Student: The target is a hemerythrin-like domain-containing protein from Sorangium, and the design is a 66-residue minibinder.

Target: MKATQLLKGQHREAERLFDLALSTTGDVRGATDELTKHLLAHMLAEQVVLFPELLAIEPDLIGGACEEHTVTRFEIRRVVGTAPEDPSFKARLATLRELVTRHAEEEERDLLPRIEAELTEDTNERLGRQMLELFEALVAHSRRHHASSHAPLRTARAA

Starting design: MIDKIEEKLIKKLEELEEGGDPLDFMDFLLEISWSHPGAAQLYAKKIIEEYREEEDDDDDDDDEEE

This is the structural model for those sequences.
Amino acid sequence: MKATQLLKGQHREAERLFDLALSTTGDVRGATDELTKHLLAHMLAEQVVLFPELLAIEPDLIGGACEEHTVTRFEIRRVVGTAPEDPSFKARLATLRELVTRHAEEEERDLLPRIEAELTEDTNERLGRQMLELFEALVAHSRRHHASSHAPLRTARAA
Amino acid sequence: MIDKIEEKLIKKLEELEEGGDPLDFMDFLLEISWSHPGAAQLYAKKIIEEYREEEDDDDDDDDEEE
Repeated sequence: MKATQLLKGQHREAERLFDLALSTTGDVRGATDELTKHLLAHMLAEQVVLFPELLAIEPDLIGGACEEHTVTRFEIRRVVGTAPEDPSFKARLATLRELVTRHAEEEERDLLPRIEAELTEDTNERLGRQMLELFEALVAHSRRHHASSHAPLRTARAA
Repeated sequence: MIDKIEEKLIKKLEELEEGGDPLDFMDFLLEISWSHPGAAQLYAKKIIEEYREEEDDDDDDDDEEE
């Protein structure tokens, strides 16, 4: 799977996770946690694996993407730090969605075509495998530590 | 001095990984991926290796010595 294909797929999955978090009336924290794990792992795959390979080719696009990731991380913290029943929660989540959607559209319009044009297909596929491996490892790590942390000691259901 | 800074960053990553909120761990790793890319890459490799070992453990029954 090419890095460009992987990124598009992860952008579509982020939209589904936003839909779930915005529409659920049950486990809003669980849905939000899945969304934020996806977003952070996605950005890490880009910043650790992909962006270093592109910095010399597209320094302005990469610099801009990193700045947008920084703004996105700030809004993630605002969402996570807000109780779901707080009146600002949905506004913060909607703002995060707009940031992520706009960033994804800019990447698909501007960055992904440069990757396909400037890197060989073999390099694109190699980066895709490395990015997917890191992404999956981070999500799995996060799920294991989340379950361990909540189940035995300070379970969320105790409140 | 650079060594001391990297040591503190690695130690904080270890603390966040072991007992912290997983979101705080990934957020901090993301923060240093730009400022200290070597440290971030080394820690990411550690995470991948741990994940591979866990997959092998699921699959592995090879060496229960009798």

How does it sit?

Tutor: All structures and binding effects here are computed, not measured. The binder's second helix lies against target Leu40, Met43 and Leu44, with its acidic side chains meeting target Arg73 and Arg77. Its third helix follows the target from Glu133 to Arg144. Each trial makes substitutions in the reference, the best binder so far.

Student: Trial 1 changes Leu23 to Ser, Asp27 to Trp and Arg52 to His. Leu23 touches target Lys37, Leu40 and Val80; Asp27 pairs with target Arg73 and Arg77, and Arg52 with target Glu133. What happens?

Tutor: Predicted affinity is far lower, and no reliable pose emerges. Giving up a greasy contact and three salt bridges together is probably too costly.

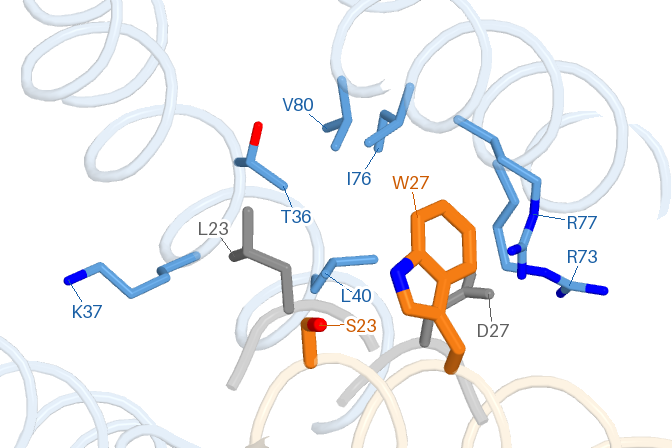
Asp27 to Trp and Leu23 to Ser near target Leu40, Arg73 and Arg77, with old side chains gray, new ones orange and target residues blue. The close-ups each come from a single predicted structure, whose polar contacts are dashed; the text goes by what most predictions agree on, which may be fewer bonds.

Student: Trial 2 changes Leu30 to Arg and Glu54 to Lys. Leu30 nestles among target Met43, Leu44, Gln47 and Arg73, while Glu54 pairs with target Arg144.

Tutor: This is a much poorer predicted binder, with no dependable placement. Both substitutions put positive charge beside a target arginine, which may repel it.

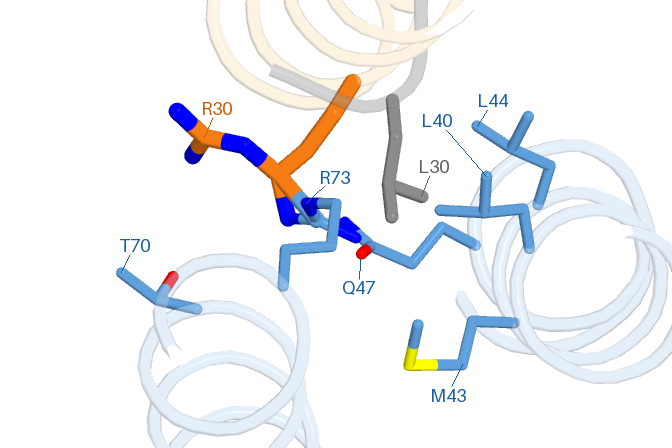
Leu30 to Arg near target Met43, Leu44 and Arg73.

Student: Trial 3 makes Glu18 to Ile, Leu30 to Pro and Glu31 to Arg. Glu18 grazes target His145, and Glu31, like Leu30, contacts target Arg73.

Tutor: That is expected to hurt greatly. Ile18 still only grazes, Pro30 keeps just target Leu44 and Arg73, and Arg31 loses the salt bridge. Proline may also distort the helix here.

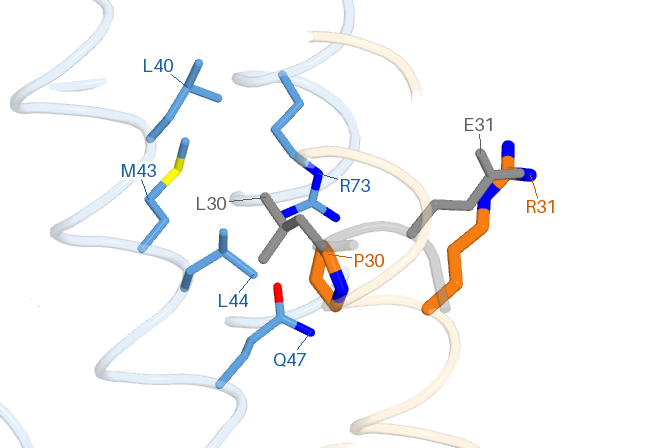
Leu30 to Pro and Glu31 to Arg near target Leu44 and Arg73.

Student: What of trial 4, Ser33 to Tyr and Ile47 to Arg? Ser33 hydrogen-bonds to target Gln47; Ile47 rests against target Ala137 and His141.

Tutor: Predicted binding is far weaker, and the pose is uncertain. Tyrosine may crowd the serine's site, and arginine brings charge to a largely nonpolar contact.

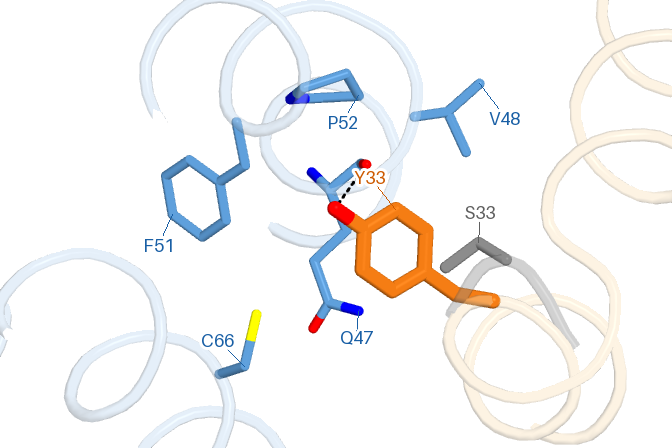
Ser33 to Tyr near target Gln47 and Val48.

Student: Trial 5 revisits three of those contacts: Leu23 to Asp, Glu31 to Gln and Ile47 to Trp.

Tutor: It is expected to reduce affinity sharply. Asp23 retains only target Leu40, Gln31 cannot form the salt bridge to target Arg73, and Trp47 meets target Leu138 and His141. Lost nonpolar contact and charge pairing could both contribute.

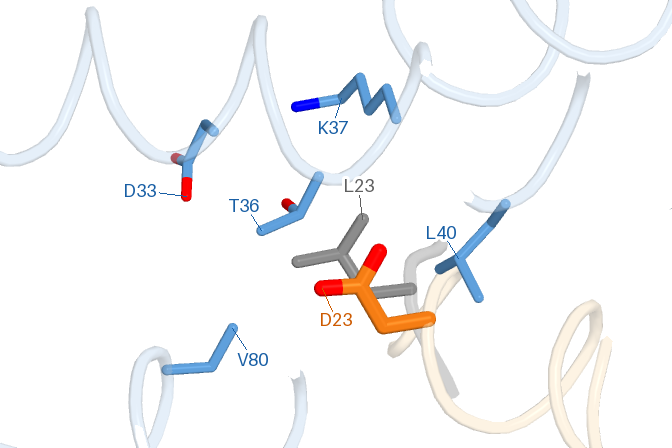
Leu23 to Asp near target Lys37, Leu40 and Val80.

Student: Trial 6 changes Phe25 to Val, where the ring meets target His141, and Leu30 to Gln in the nonpolar patch.

Tutor: Predicted affinity is much lower. Val25 loses its contact. Gln30 hydrogen-bonds to target Gln47 and Arg73 but leaves target Met43 and Leu44, suggesting that polar bonds poorly replace this hydrophobic fit.

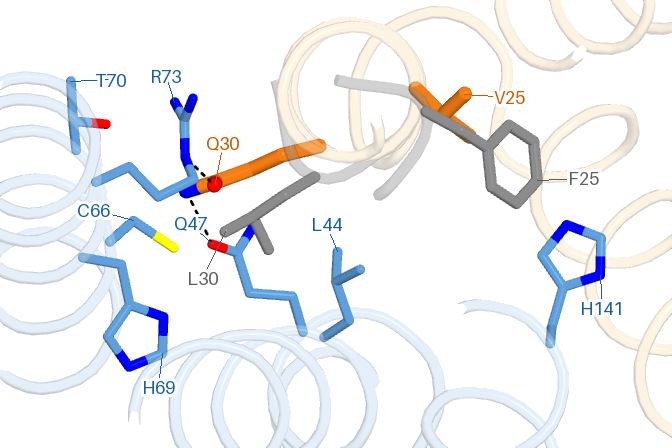
Leu30 to Gln and Phe25 to Val, with target Leu44, Gln47, Arg73 and His141.

Student: Trial 7 has Glu17 to Leu and Phe25 to Ser. Both original residues touch target His141, and Glu17 has a backbone hydrogen bond with target His145.

Tutor: The result is a poorer predicted binder. Leu17 touches both histidines without that bond, while Ser25 touches nothing steadily. The missing ring is a plausible cause.

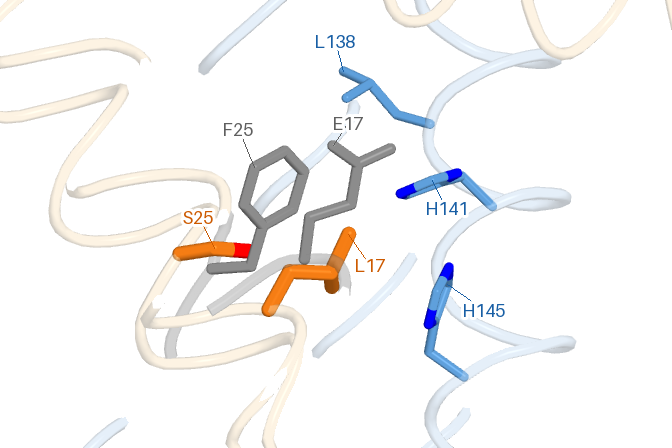
Glu17 to Leu and Phe25 to Ser near target His141 and His145.

Student: Trial 8 has Pro22 to Ser and Ile47 to Val. Pro22 lies against target Ser142, His145 and His146, and Ile47 against target Ala137 and His141.

Tutor: The pair is expected to enhance affinity and becomes the reference. Ser22 hydrogen-bonds to target Ser142, Val47 keeps target Ala137, and binder Asp27 adds contact with target Arg77. The new bond or an easier fit may help; their shares are unknown.

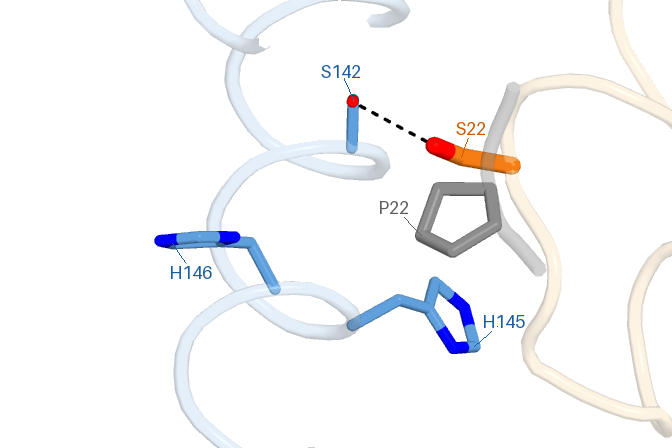
Pro22 to Ser near target Ser142, His145 and His146.

Student: Trial 9 makes Glu17 to Leu, Gln41 to Lys and Tyr51 to Asp. Glu17 now hydrogen-bonds to target His141, Gln41 brushes target Val48 and Pro52, and Tyr51 covers target Glu136, Ala137 and Ala140.

Tutor: Predicted affinity is about the same, so the reference stays. Leu17 loses the hydrogen bond and Lys41 remains peripheral. Asp51 covers less but pairs with target Arg144, perhaps compensating.

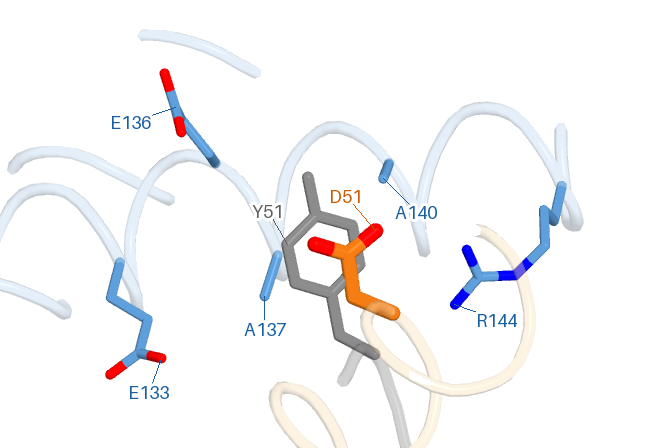
Tyr51 to Asp near target Glu136, Ala137 and Arg144.

Student: Trial 10 combines Glu17 to Leu, beside target His141, with Glu50 to Tyr, which has no steady partner.

Tutor: Predicted binding is much weaker. Leu17 still touches the histidine, Tyr50 finds no partner, and binder Tyr51 loses target Glu136. These contacts hardly explain so large a drop.

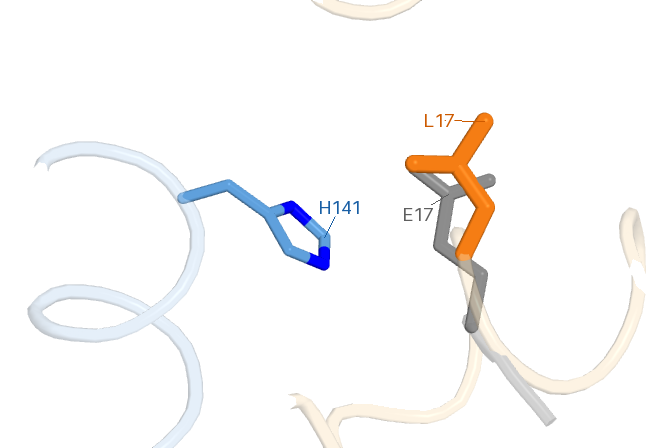
Glu17 to Leu beside target His141.

Student: Trial 11 repeats Glu17 to Leu and Tyr51 to Asp at the same contacts, leaving Gln41 alone.

Tutor: Predicted affinity is essentially unchanged. Asp51 touches only target Ala137, so neither the earlier salt bridge nor Lys41 seems necessary for holding level.

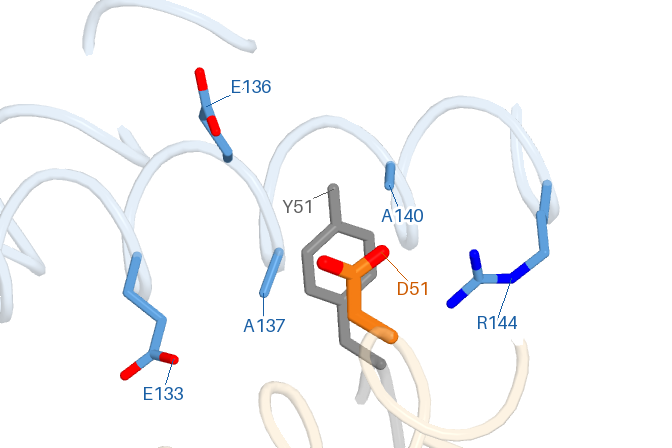
Tyr51 to Asp near target Ala137, Ala140 and Arg144.

Student: Trial 12 joins Glu17 to Leu with Glu54 to Leu. In this reference, Glu54 only skims target Arg144.

Tutor: It is a comparable predicted binder. Leu17 lies against target His141 and Leu54 against target Arg144. Since Leu17 repeatedly appears tolerated, suspicion in trials 7 and 10 falls on Ser25 and Tyr50.

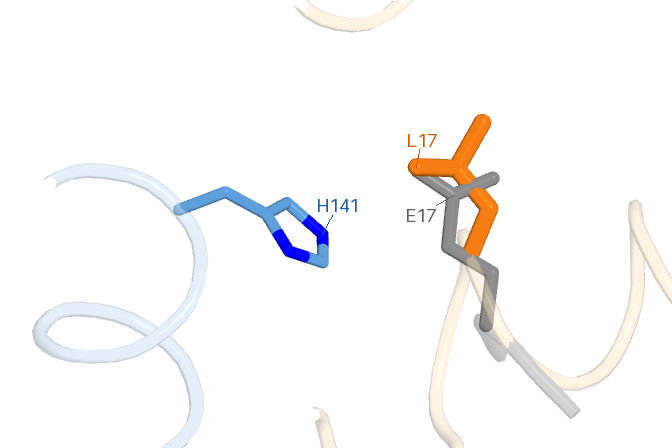
Glu17 to Leu with target His141.

Student: Trial 13 makes Val47 to Met, Ile48 to Val and Glu64 to Tyr. Val47 touches target Ala137, Ile48 touches target Glu133 and Leu134, and Glu64 is in the free tail.

Tutor: Predicted binding holds about level. Met47 shifts to target Leu138 and His141, Val48 keeps both partners, and Tyr64 stays free. Modest nonpolar swaps apparently fit here.

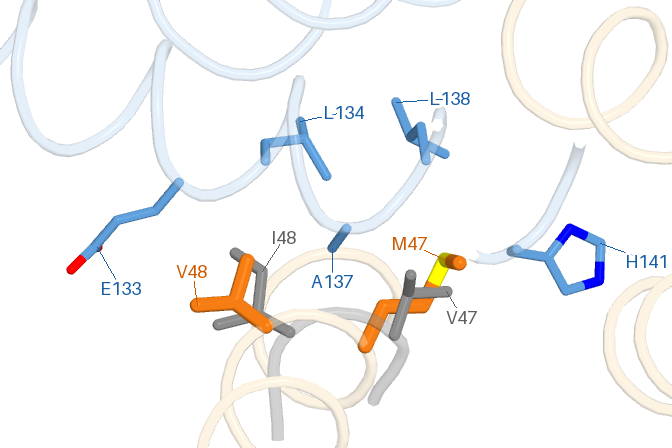
Ile48 to Val and Val47 to Met near target Leu134, Ala137 and His141.

Student: Trial 14 has Gln41 to Glu, at the edge of target Val48, plus Asp59 to Glu and Asp61 to Leu in the unengaged tail.

Tutor: Little change in affinity is expected. Glu41 remains marginal and neither tail residue engages, which probably explains it.

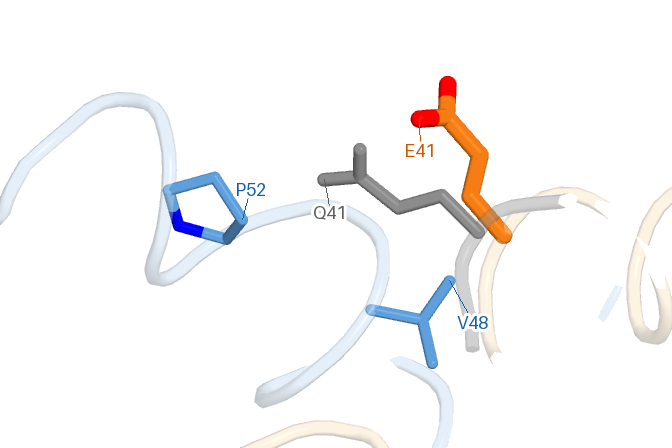
Gln41 to Glu near target Val48 and Pro52.

Student: Trial 15 makes Lys8 to Arg, Trp34 to Pro and Ala44 to Leu. Lys8 has no steady contact, Trp34 touches target Gly63 and Cys66, and Ala44 touches target Leu134.

Tutor: Predicted affinity is higher, making this the reference. Arg8 stays unengaged, Pro34 keeps target Cys66, and binder Leu44 spans target Val48 and Leu134. Fuller hydrophobic packing may help, though no substitution is isolated.

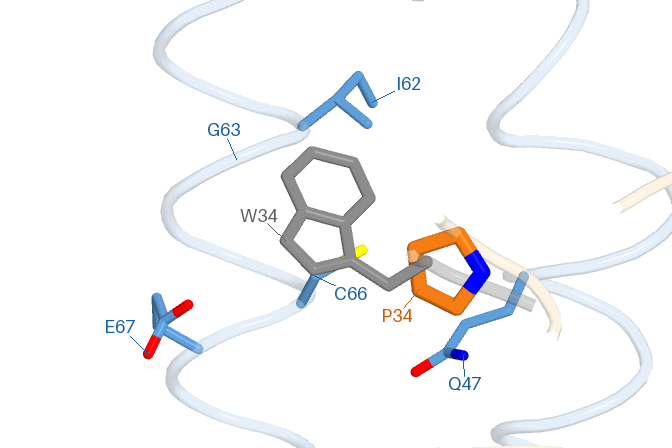
Trp34 to Pro near target Gly63 and Cys66.

Student: Trial 16 has Gly20 to Met and Tyr51 to Asn. Gly20 grazes target His145; Tyr51 now adds a hydrogen bond to target Glu136.

Tutor: These are expected to hurt badly. Met20 has no steady partner and Asn51 keeps only target Ala137. The tyrosine may matter more in this reference, or the binder's loop may need glycine's flexibility.

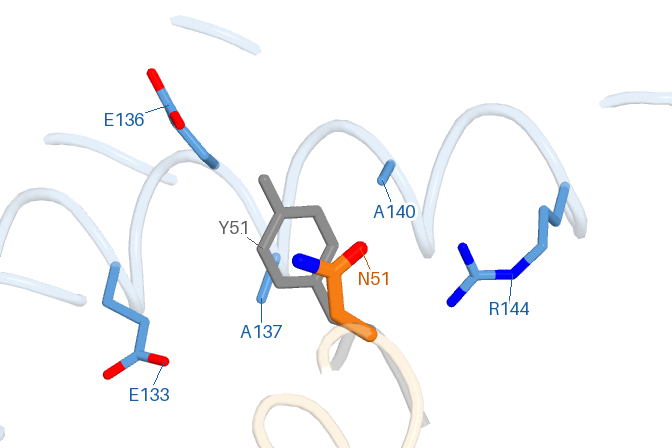
Tyr51 to Asn near target Glu136, Ala137 and Ala140.

Student: Trial 17 makes Ala40 to Gly, Glu50 to Tyr and, again, Tyr51 to Asp. Ala40 brushes target Val48, and Glu50 now pairs with target Arg144.

Tutor: It is a far poorer predicted binder, without a trustworthy pose. Removing the partners of target Arg144 and Glu136 may be responsible, and glycine can loosen a helix.

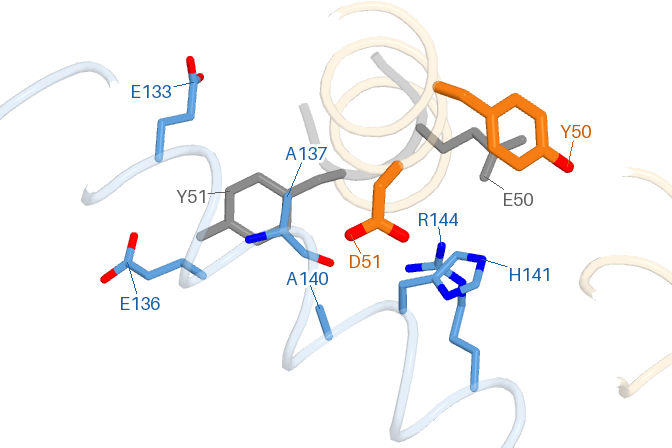
Tyr51 to Asp and Glu50 to Tyr, laid onto the earlier design's pose near target Glu136 and Arg144.

Student: Trial 18 has Leu29 to Met, Leu44 to Gly and Tyr51 to Asp. Leu29 touches target Leu44; the other two cover target Val48, Leu134 and the Glu136 patch.

Tutor: Predicted affinity is far lower. Met29 keeps its contact, but Gly44 scarcely reaches target Leu134 and Asp51 retains only target Ala137. The third helix probably loses too much packing.

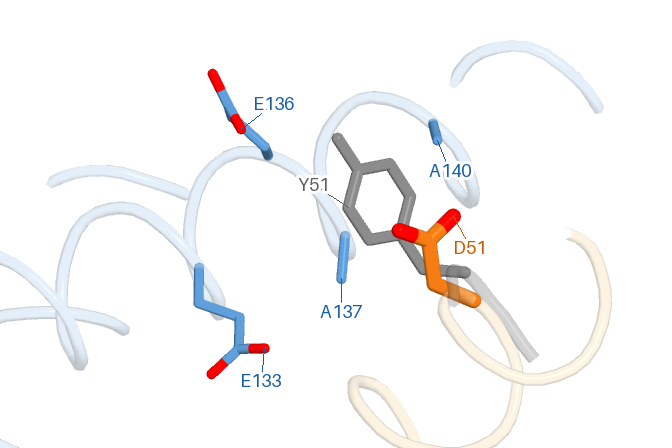
Tyr51 to Asp near target Glu136, Ala137 and Ala140.

Student: Trial 19 combines Ala40 to Gly and Leu44 to Gly, both by target Val48, with Glu50 to Tyr, at the salt bridge to target Arg144.

Tutor: This is expected to reduce affinity greatly. The pose shifts, the glycines make only glancing contact, and Tyr50 has no partner. Lost packing, lost charge pairing and a floppier helix are all plausible causes.

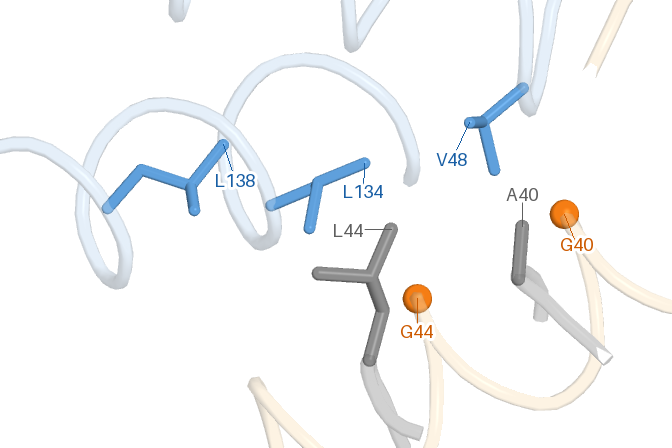
Leu44 to Gly and Ala40 to Gly near target Val48 and Leu134.

Student: Which design is best overall?

Tutor: The one from trial 15, a far better predicted binder than the start. It carries Lys8 to Arg, Pro22 to Ser, Trp34 to Pro, Ala44 to Leu and Ile47 to Val.

Final design: MIDKIEERLIKKLEELEEGGDSLDFMDFLLEISPSHPGAAQLYLKKVIEEYREEEDDDDDDDDEEE

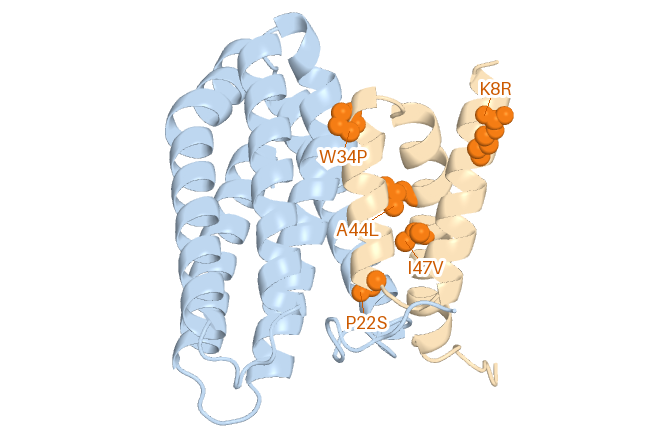
The final complex, with the target pale blue, the binder pale orange and side chains that differ from the start as orange spheres.

Student: What does this target want from a binder?

Tutor: Substitutions came in groups, so single positions remain inferences. The predictions favor hydrophobic binder residues at 23, 26, 29 and 30, against target Leu40, Met43, Leu44 and Val80, with Phe25 against target His141. On the third helix they favor Leu44 and moderately sized nonpolar residues at 47 and 48, facing target Val48, Leu134 and Ala137.

Around that core, they favor binder acids at 24, 27 and 31 for target Arg73 and Arg77, Glu50 for target Arg144, and Arg52 for target Glu133. Binder Ser22 and Ser33 supply hydrogen bonds to target Ser142 and Gln47. Tyr51 is worth keeping, although an earlier reference tolerates aspartate there.

They disfavor polar residues at binder 23 and 30, proline at 30, small residues at 25, arginine or tryptophan at 47, tyrosine at 50, glycines in the third helix, and positive charges facing the target's arginines.